The target is the molybdopterin synthase sulfur carrier subunit.

Target sequence: MSINVLFFARYSEAVGWDSLEVEGDFATVEDLRKTLAADPGFEVLNETSLMCARNQELCNLDEPLQAGDEVAFFPPVTGG

Starting antibody Fv, numbered sequentially along each chain: VH: DVKLQESGGGLVQPGGSLKLSCAASGFAFSDYDYSWVRQTPEKRLEWVAYIRTRANIMYYPDTVKGRFTISRDNAKNTLYLQMNSLKEDTAMYYCARLVDDPYYGRIKYVWGAGTTVTVSS VL: DIQMTQSPSSLSASLGGKVTITCKASQDVYKRLAWYQHKPGKGPRLLIHYADILEPGIPSRFSGSGSGRDYSFSISNLEPEDIATYYCLQTFMNFTFGGGTKLEIK

Backbone model:
Amino acid sequence: MSINVLFFARYSEAVGWDSLEVEGDFATVEDLRKTLAADPGFEVLNETSLMCARNQELCNLDEPLQAGDEVAFFPPVTGG
Amino acid sequence: DVKLQESGGGLVQPGGSLKLSCAASGFAFSDYDYSWVRQTPEKRLEWVAYIRTRANIMYYPDTVKGRFTISRDNAKNTLYLQMNSLKEDTAMYYCARLVDDPYYGRIKYVWGAGTTVTVSS
Amino acid sequence: DIQMTQSPSSLSASLGGKVTITCKASQDVYKRLAWYQHKPGKGPRLLIHYADILEPGIPSRFSGSGSGRDYSFSISNLEPEDIATYYCLQTFMNFTFGGGTKLEIK
């Protein structure tokens, strides 16, 4: 399946990309996160404070994925 | 000697499709990231696709996202660019080899000589 | 997207002289900036990466400097082989090339 992945705020700066496309078999957002985090340059995705959204709706890492989904990873809002 | 050679360019009608190839020799093809970059008739250079050593992670700018697909065949030492729904895409297309250095970033580009794509009715 | 403003778009200089080309980024690119030379019929050639690190085999008359948003590239002791178009490239977030500078030697 193909998943579109977006990065926001300091996560996009850390990985050097604002978006990517990944092919693979991902049952959940956590499966996707682990696959990306295993590559050099994506270690920021291991932060315990990491937030995610599926198709523009906040979700947990156990959120099921479907082909063509959009997943965003981002840090918690600062300034509060 | 390290060499990249593009092929597959030509004349194509608007809305048409074309697949470019980039043959590599003189190095371990599977060890590197690759990119496609184009030079427009106005002499602007534009990045259009990037693929990591892991052939399943790809990056595209919005201008070509959904229309272009980069892929690699490590067994054939060949990089590809599938271009669909062609429109304002006339350019010289270059393939490039690079390394994503943890300290310096994405550097060490080695480039081919280019192949021309012309989108015209 | 990070915009790169390269100046000038063209220039003409004498043999043995010095030229300077600038690139300004729309935001900090943290020295993830490279300079390329492009001649017709060939692929671009990397000259400098990380703003100021000269590639192996590139003559020392080529130099780069800068940080933050403001970067400069210079060629001293100009030679006929330096006739080319020069581009900066930021690689901090995606890839953005400057508009290019065509160098002529009179």
């Amino acid at each position: 399946m193909s998943i579109n992945v977006l990065f926001f705020a300091r996560y996009s700066e850390a990985v050097g990309w604002d978006s990517l496309e990944v092919e693979g078999d991902f049952a959940t957002v956590e499966d996707l996160r682990k696959t990306l985090a295993a590559d050099p340059g994506f270690e920021v995705l291991n932060e315990t404070s990491l937030m995610c959204a599926r198709n523009q709706e906040l979700c947990n890492l156990d959120e099921p994925l479907q082909a063509g989904d959009e997943v965003a990873f981002f840090p918690p809002v600062t300034g509060g | 000697d390290v060499k990249l050679q593009e092929s597959g360019g030509g004349l194509v009608q608007p809305g048409g499709s074309l697949k470019l190839s980039c043959a590599a020799s003189g190095f371990a093809f599977s060890d590197y990231d690759y990119s496609w970059v184009r030079q427009t008739p106005e002499k602007r250079l534009e990045w259009v696709a990037y693929i990591r050593t892991r052939a399943n992670i790809m990056y595209y700018p919005d201008t070509v996202k959904g229309r272009f697909t980069i892929s690699r065949d490590n067994a054939k030492n060949t990089l590809y660019l599938q271009m669909n729904s062609l429109k304002e895409d006339t350019a010289m297309y270059y393939c490039a080899r690079l390394v994503d250095d943890p300290y310096y970033g994405r550097i060490k580009y080695v480039w081919g000589a280019g192949t021309t794509v012309t989108v015209s009715s | 997207d990070i915009q790169m403003t390269q100046s000038p778009s063209s220039l003409s200089a004498s043999l043995g002289g010095k030229v300077t080309i600038t690139c300004k980024a729309s935001q900090d690119v943290y020295k993830r900036l490279a300079w390329y030379q492009h001649k017709p019929g060939k692929g671009p050639r990397l000259l400098i990466h990380y703003a100021d690190i000269l590639e192996p085999g590139i003559p020392s008359r080529f130099s780069g400097s800068g940080s933050g948003r403001d970067y400069s590239f210079s060629i001293s002791n100009l030679e006929p082989e330096d006739i080319a178009t020069y581009y900066c490239l930021q690689t901090f977030m995606n890839f953005t090339f400057g508009g290019g500078t065509k160098l002529e030697i009179k």

All structures and binding effects described here come from computational prediction, and none has been measured in a laboratory.

## Variant 1

Problem: What's the likely effect of changing heavy-chain tyrosine 50 to phenylalanine?

Solution: Likely a loss in binding relative to the starting design, which remains the reference, the best design so far. Either ring in this CDR-H2 position packs against target Trp17. Dropping the hydroxyl may leave the space less well filled, though the contacts offer no clear explanation.

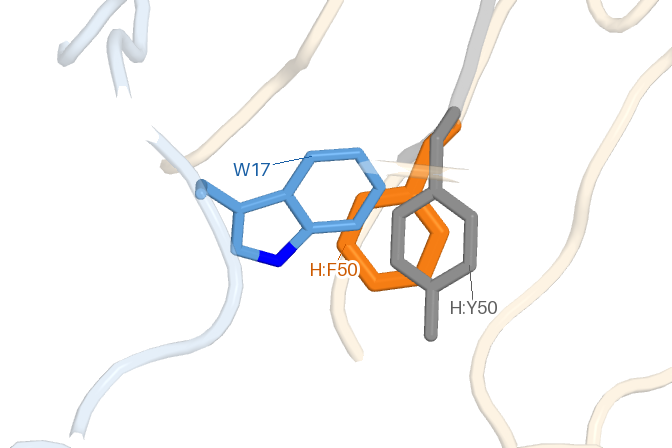
Heavy-chain tyrosine 50 to phenylalanine beside target Trp17, with the old side chain gray, the new one orange and the target blue. The close-ups each come from a single predicted structure, whose polar contacts are dashed; the text follows the consensus of the predictions, so the two can differ.

## Variant 2

Problem: A colleague thinks that changing light-chain asparagine 94 to serine weakens binding. Do the predictions agree?

Solution: Yes, predicted binding is weaker, and the reference stays. In CDR-L3, serine keeps the backbone hydrogen bond to target Gly16 and touches Trp17, but loses asparagine's bonds to the backbone and side chain of target Asp18. It is probably too short to replace the amide.

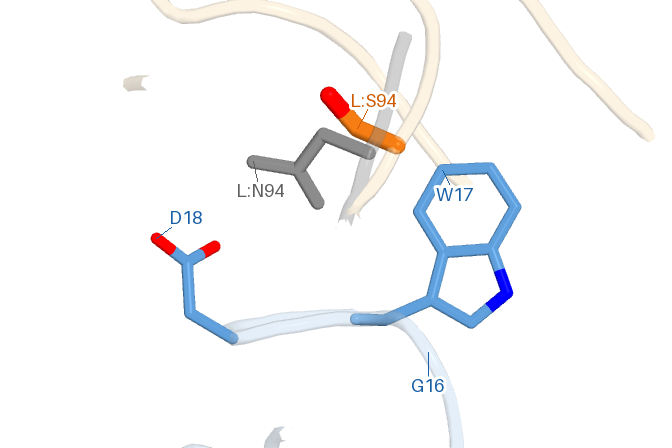
Light-chain asparagine 94 to serine, with target Gly16, Trp17 and Asp18.

## Variant 3

Problem: What happens to binding on changing heavy-chain arginine 54 to serine and arginine 106 to glutamine?

Solution: It likely goes down, so neither edit is kept. Arg54 in CDR-H2 forms a salt bridge with target Asp39 and a hydrogen bond to the Thr35 backbone, whereas serine only grazes Asp39. Arg106 in CDR-H3 bonds to the target's Gly16 backbone and lies against Trp17, while glutamine finds no stable contact. Either loss could be responsible.

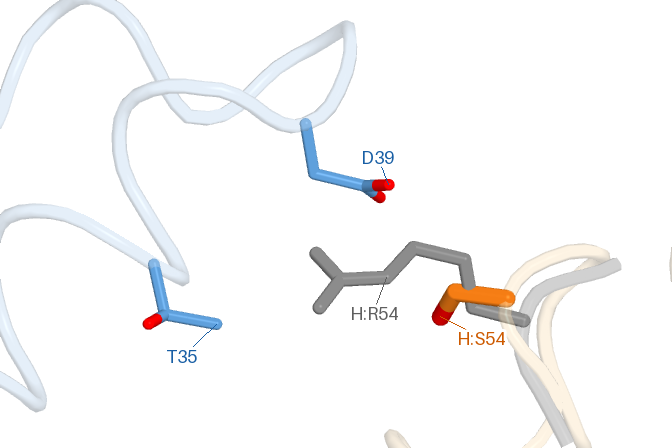
Heavy-chain arginine 54 to serine, with target Thr35 and Asp39.

## Variant 4

Problem: Is changing heavy-chain tyrosine 50 to tryptophan likely to harm binding?

Solution: No, it is likely beneficial, and this variant becomes the reference. The larger ring keeps target Trp17 and also reaches Leu20. That added hydrophobic packing apparently outweighs losses elsewhere, including the salt bridge from heavy-chain Arg54 to target Asp39.

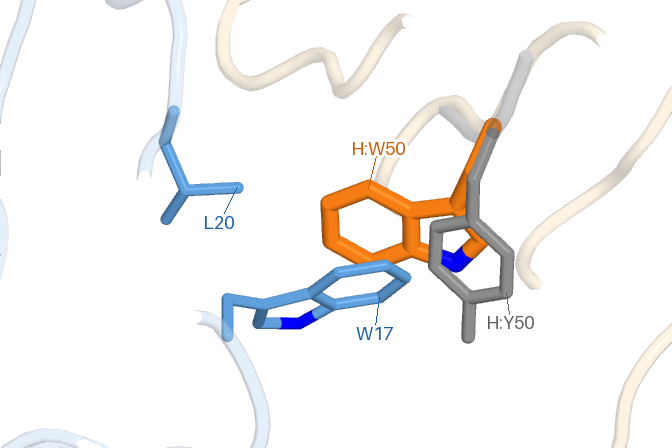
Heavy-chain tyrosine 50 to tryptophan, with target Trp17 and Leu20.

## Variant 5

Problem: Would changing heavy-chain aspartate 100 to tyrosine leave binding unaffected?

Solution: No, predicted binding drops sharply, and the edit is discarded. Neither residue at this CDR-H3 position holds a lasting contact with the target, and heavy-chain Arg54 even regains its salt bridge. The contacts do not explain the drop.

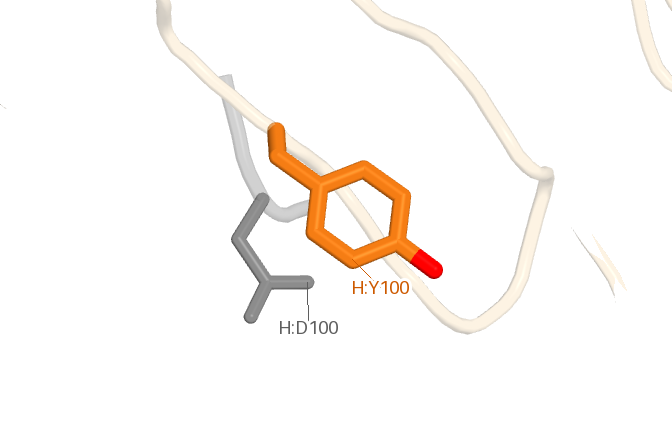
Heavy-chain aspartate 100 to tyrosine, with no target residue near enough to draw.

## Variant 6

Problem: What's the likely effect of changing heavy-chain arginine 106 to tyrosine, light-chain methionine 93 to arginine and light-chain asparagine 94 to histidine?

Solution: Likely a large loss in binding, so the reference stands. The original residues grip one stretch of the target: Arg106 at Gly16 and Trp17, Met93 at Ser12 and Trp17, and Asn94 at Gly16 and Asp18. The variant cannot be placed reliably on the target, so its contacts are unknown and no single edit can be blamed.

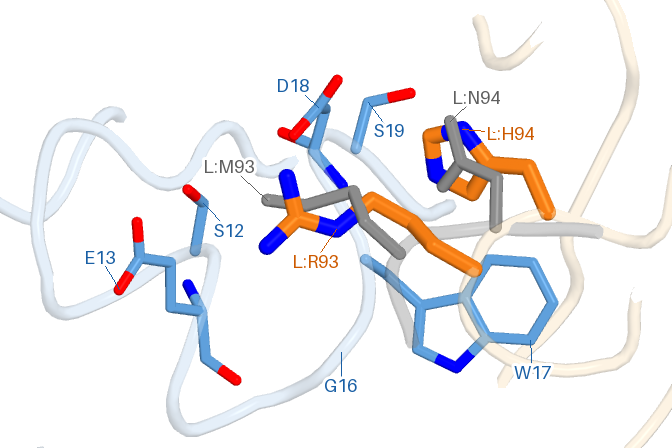
Light-chain methionine 93 to arginine and asparagine 94 to histidine, with target Ser12, Glu13 and Gly16 through Ser19.

## Variant 7

Problem: A colleague expects poorer binding after changing heavy-chain asparagine 56 to histidine, isoleucine 57 to tyrosine and methionine 58 to histidine. Is that the prediction?

Solution: Yes, predicted binding is far poorer, and none is kept. In CDR-H2, positions 56 and 58 retain their backbone bonds to the target strand at Glu23 and Glu21, and His58 adds a hydrogen bond to Glu21. Tyr57 extends isoleucine's contacts with target Leu20 and Leu36 to Val22, Asp39 and Phe42. Crowding is possible, but the longer contact list does not explain the loss.

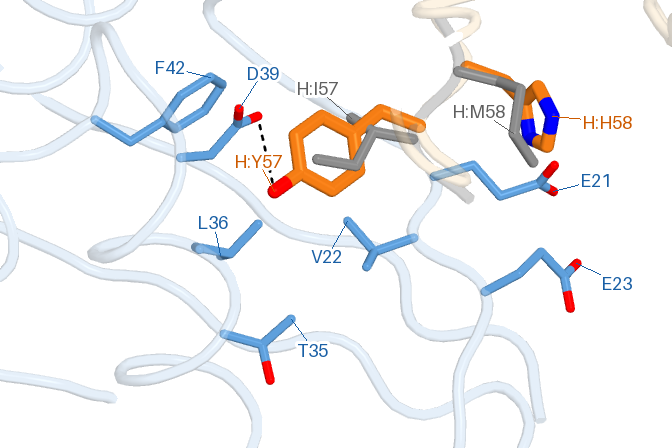
Heavy-chain isoleucine 57 to tyrosine and methionine 58 to histidine, with target Glu21 through Glu23, Thr35, Leu36, Asp39 and Phe42.

## Variant 8

Problem: What happens to binding when heavy-chain aspartate 33 changes to alanine?

Solution: It likely falls steeply, leaving the reference in place. Asp33 in CDR-H1 has no consistent target contact, yet without it the modelled complex becomes uncertain. It may support the neighboring loops, although the contacts cannot show this.

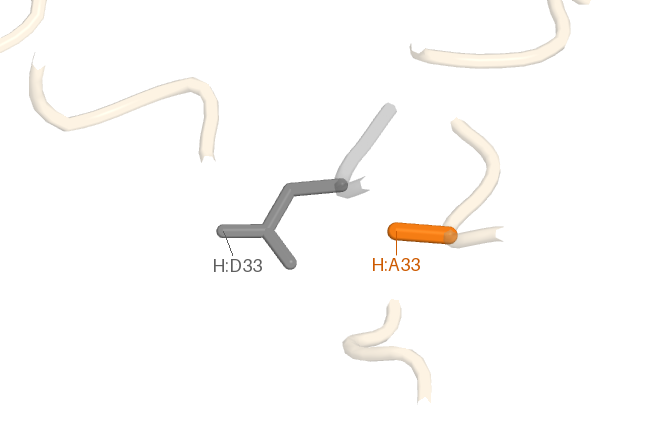
Heavy-chain aspartate 33 to alanine, with no target residue within drawing range.

## Variant 9

Problem: Is changing heavy-chain asparagine 56 to arginine and methionine 58 to tyrosine likely to be harmful?

Solution: Yes, likely very harmful, and both are dropped. The backbone bonds persist, Arg56 rests against target Glu23, and Tyr58 hydrogen-bonds to it. However, the binder shifts, and heavy-chain Arg106 loses target Gly16 and Trp17. Local gains may come at the expense of the overall fit.

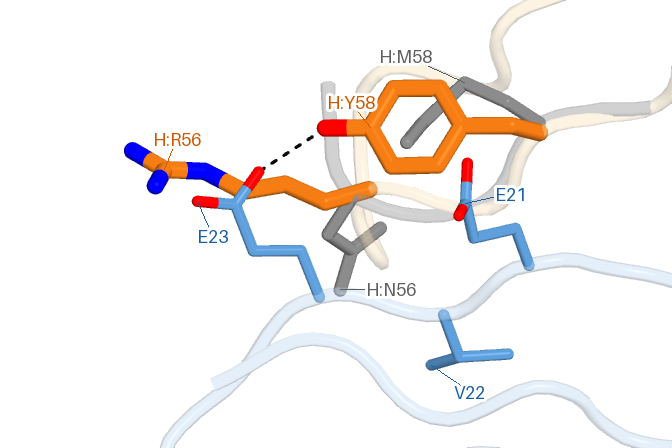
Heavy-chain methionine 58 to tyrosine and asparagine 56 to arginine, with target Glu21, Val22 and Glu23.

## Variant 10

Problem: Would binding be unaffected by changing heavy-chain tryptophan 50 to tyrosine, heavy-chain methionine 58 to phenylalanine and light-chain methionine 93 to isoleucine?

Solution: Yes, predicted binding is essentially unaffected, so the reference stays. Tyr50 gives up target Leu20, Phe58 keeps methionine's contacts with Glu21, and Ile93 adds Glu13 and Asp18 to Ser12 and Trp17. Gains and losses may cancel.

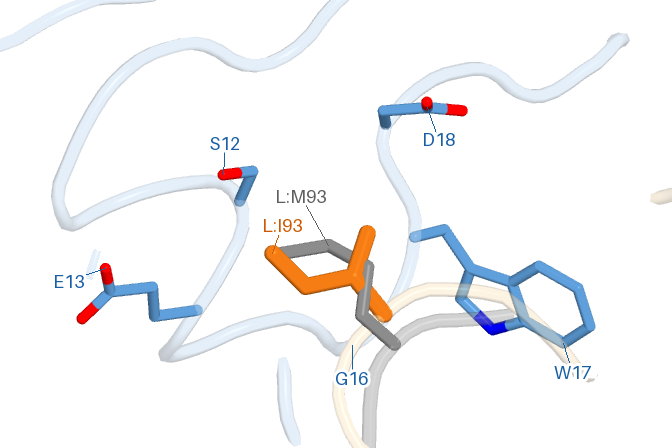
Light-chain methionine 93 to isoleucine, with target Ser12, Glu13 and Gly16 through Asp18.

## Variant 11

Problem: What's the likely effect of changing only heavy-chain methionine 58 to phenylalanine and light-chain methionine 93 to isoleucine?

Solution: Likely a gain in binding, and this becomes the reference. Phe58 lies across target Glu21 and Glu23, while Ile93 again covers Ser12, Glu13, Trp17 and Asp18. These less flexible side chains may pack better than methionine, but their contributions cannot be separated. Only position 50 differs from Variant 10, again favoring tryptophan there.

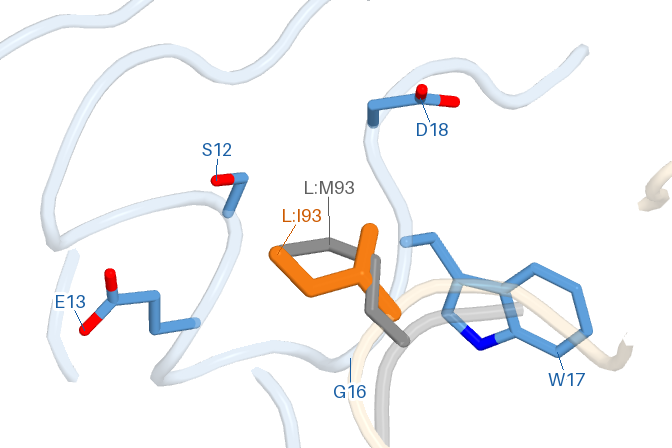
Light-chain methionine 93 to isoleucine, beside target Ser12, Glu13 and Gly16 through Asp18.

## Variant 12

Problem: A colleague believes that changing light-chain phenylalanine 92 to aspartate gives poorer binding. Do the predictions support this?

Solution: No, predicted binding is comparable, and the reference is unchanged. Phe92 in CDR-L3 packs against target Glu13, whereas aspartate brings a like charge near it. Light-chain Tyr30 now contacts Glu13, perhaps compensating.

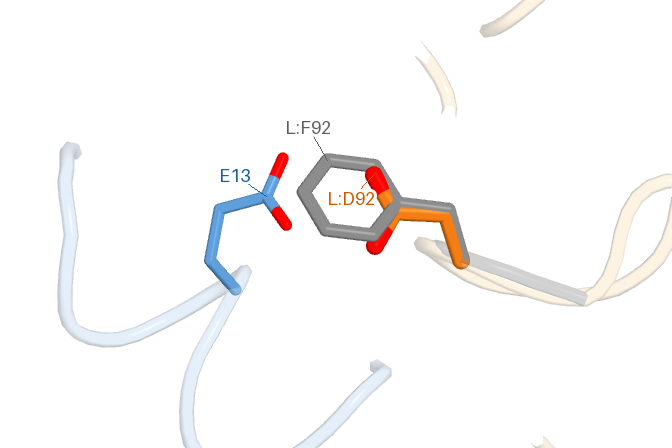
Light-chain phenylalanine 92 to aspartate, with target Glu13.

## Variant 13

Problem: What happens to binding on changing heavy-chain asparagine 56 to threonine, heavy-chain arginine 106 to valine and light-chain isoleucine 93 to methionine?

Solution: It likely goes down substantially, so none is carried forward. Thr56 preserves the contacts with target Glu23, and Met93 trades Asp18 for Gly16. Short, nonpolar Val106 loses arginine's hold on target Gly16 and Trp17, a plausible cause that this variant does not isolate.

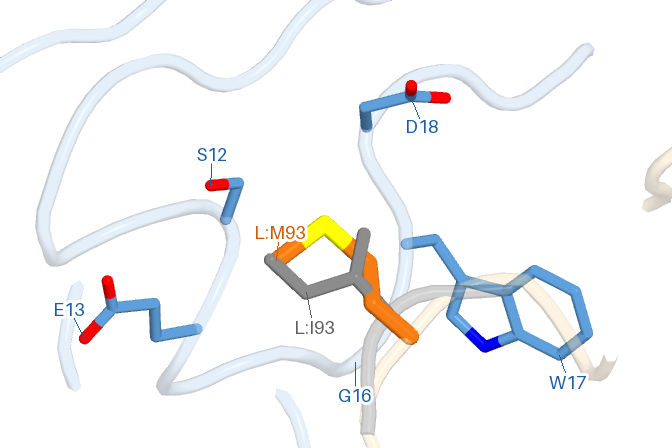
Light-chain isoleucine 93 to methionine, with target Ser12, Glu13 and Gly16 through Asp18.

## Variant 14

Problem: Is changing heavy-chain phenylalanine 58 to tryptophan likely to hurt binding?

Solution: Yes, it is likely harmful, and Phe58 stays. Both residues bond to the target's Glu21 backbone and pack against Glu21 and Glu23. The bigger ring may fit less comfortably, but the contacts reveal no difference.

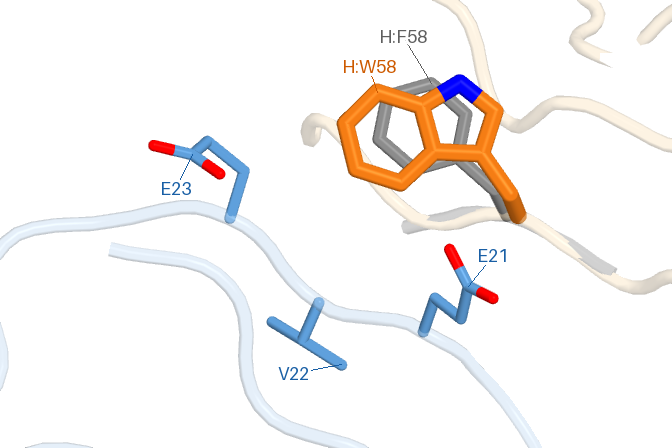
Heavy-chain phenylalanine 58 to tryptophan, with target Glu21, Val22 and Glu23.

## Variant 15

Problem: Would changing heavy-chain arginine 52 to asparagine, heavy-chain aspartate 100 to tyrosine and light-chain phenylalanine 95 to glycine leave binding unaffected?

Solution: No, predicted binding rises, making this the reference. Asn52 in CDR-H2 replaces a salt bridge to target Asp39 with a hydrogen bond, and heavy-chain Arg54 regains its own bridge. Gly95 in CDR-L3 gives up target Trp17. Tyr100, costly alone in Variant 5, now packs against target Pro40 and Gly41. The smaller residues may give it room, but no edit can be credited individually.

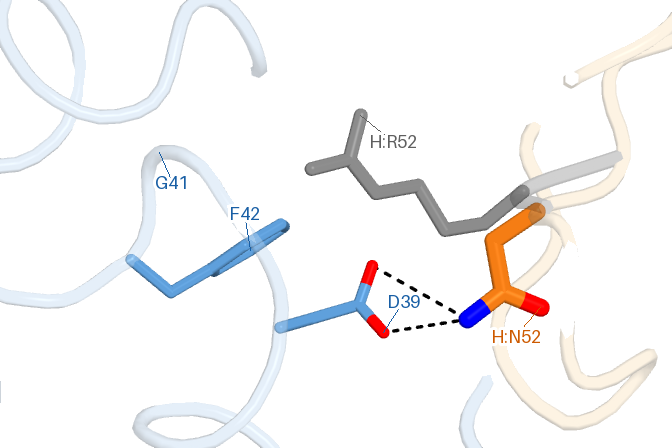
Heavy-chain arginine 52 to asparagine, with target Asp39, Gly41 and Phe42.

## What the predictions favor

Variant 15 is the best design overall, with a confidently modelled interface and far better predicted binding than the start.

Final sequence: VH: DVKLQESGGGLVQPGGSLKLSCAASGFAFSDYDYSWVRQTPEKRLEWVAWINTRANIFYYPDTVKGRFTISRDNAKNTLYLQMNSLKEDTAMYYCARLVYDPYYGRIKYVWGAGTTVTVSS VL: DIQMTQSPSSLSASLGGKVTITCKASQDVYKRLAWYQHKPGKGPRLLIHYADILEPGIPSRFSGSGSGRDYSFSISNLEPEDIATYYCLQTFINGTFGGGTKLEIK

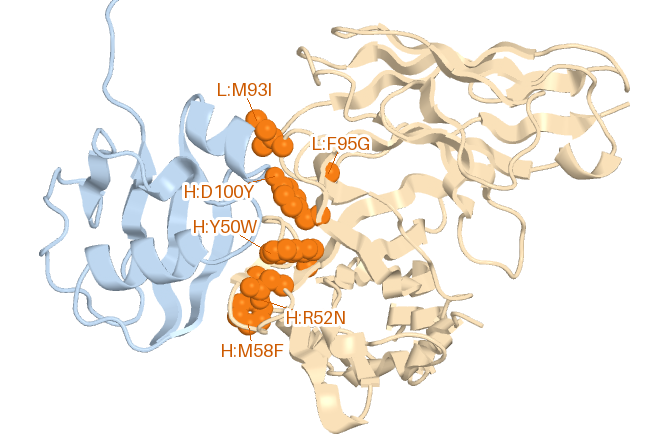
The final complex, with the target pale blue, the binder pale orange and side chains that differ from the start as orange spheres.

Around target Trp17 and Leu20, the predictions favor hydrophobic packing, with tryptophan at heavy-chain 50 and isoleucines at heavy-chain 57 and light-chain 93. The target's Gly16 to Asp18 loop suits hydrogen-bond donors with enough reach: heavy-chain Arg106 and light-chain Asn94.

Along target Glu21 to Glu23, they favor backbone pairing through heavy-chain Asn56 and Phe58, the latter supported together with light-chain Ile93. Target Asp39 takes polar and positive partners, heavy-chain Asn52 and Arg54. Heavy-chain Tyr100 covers target Pro40 and Gly41, but is favored only alongside Asn52 and light-chain Gly95.

The predictions argue against phenylalanine at heavy-chain 50, tryptophan at 58, alanine at 33 and serine at light-chain 94. Every combination replacing heavy-chain Asn56 or Arg106 also fares worse, even when it adds contacts.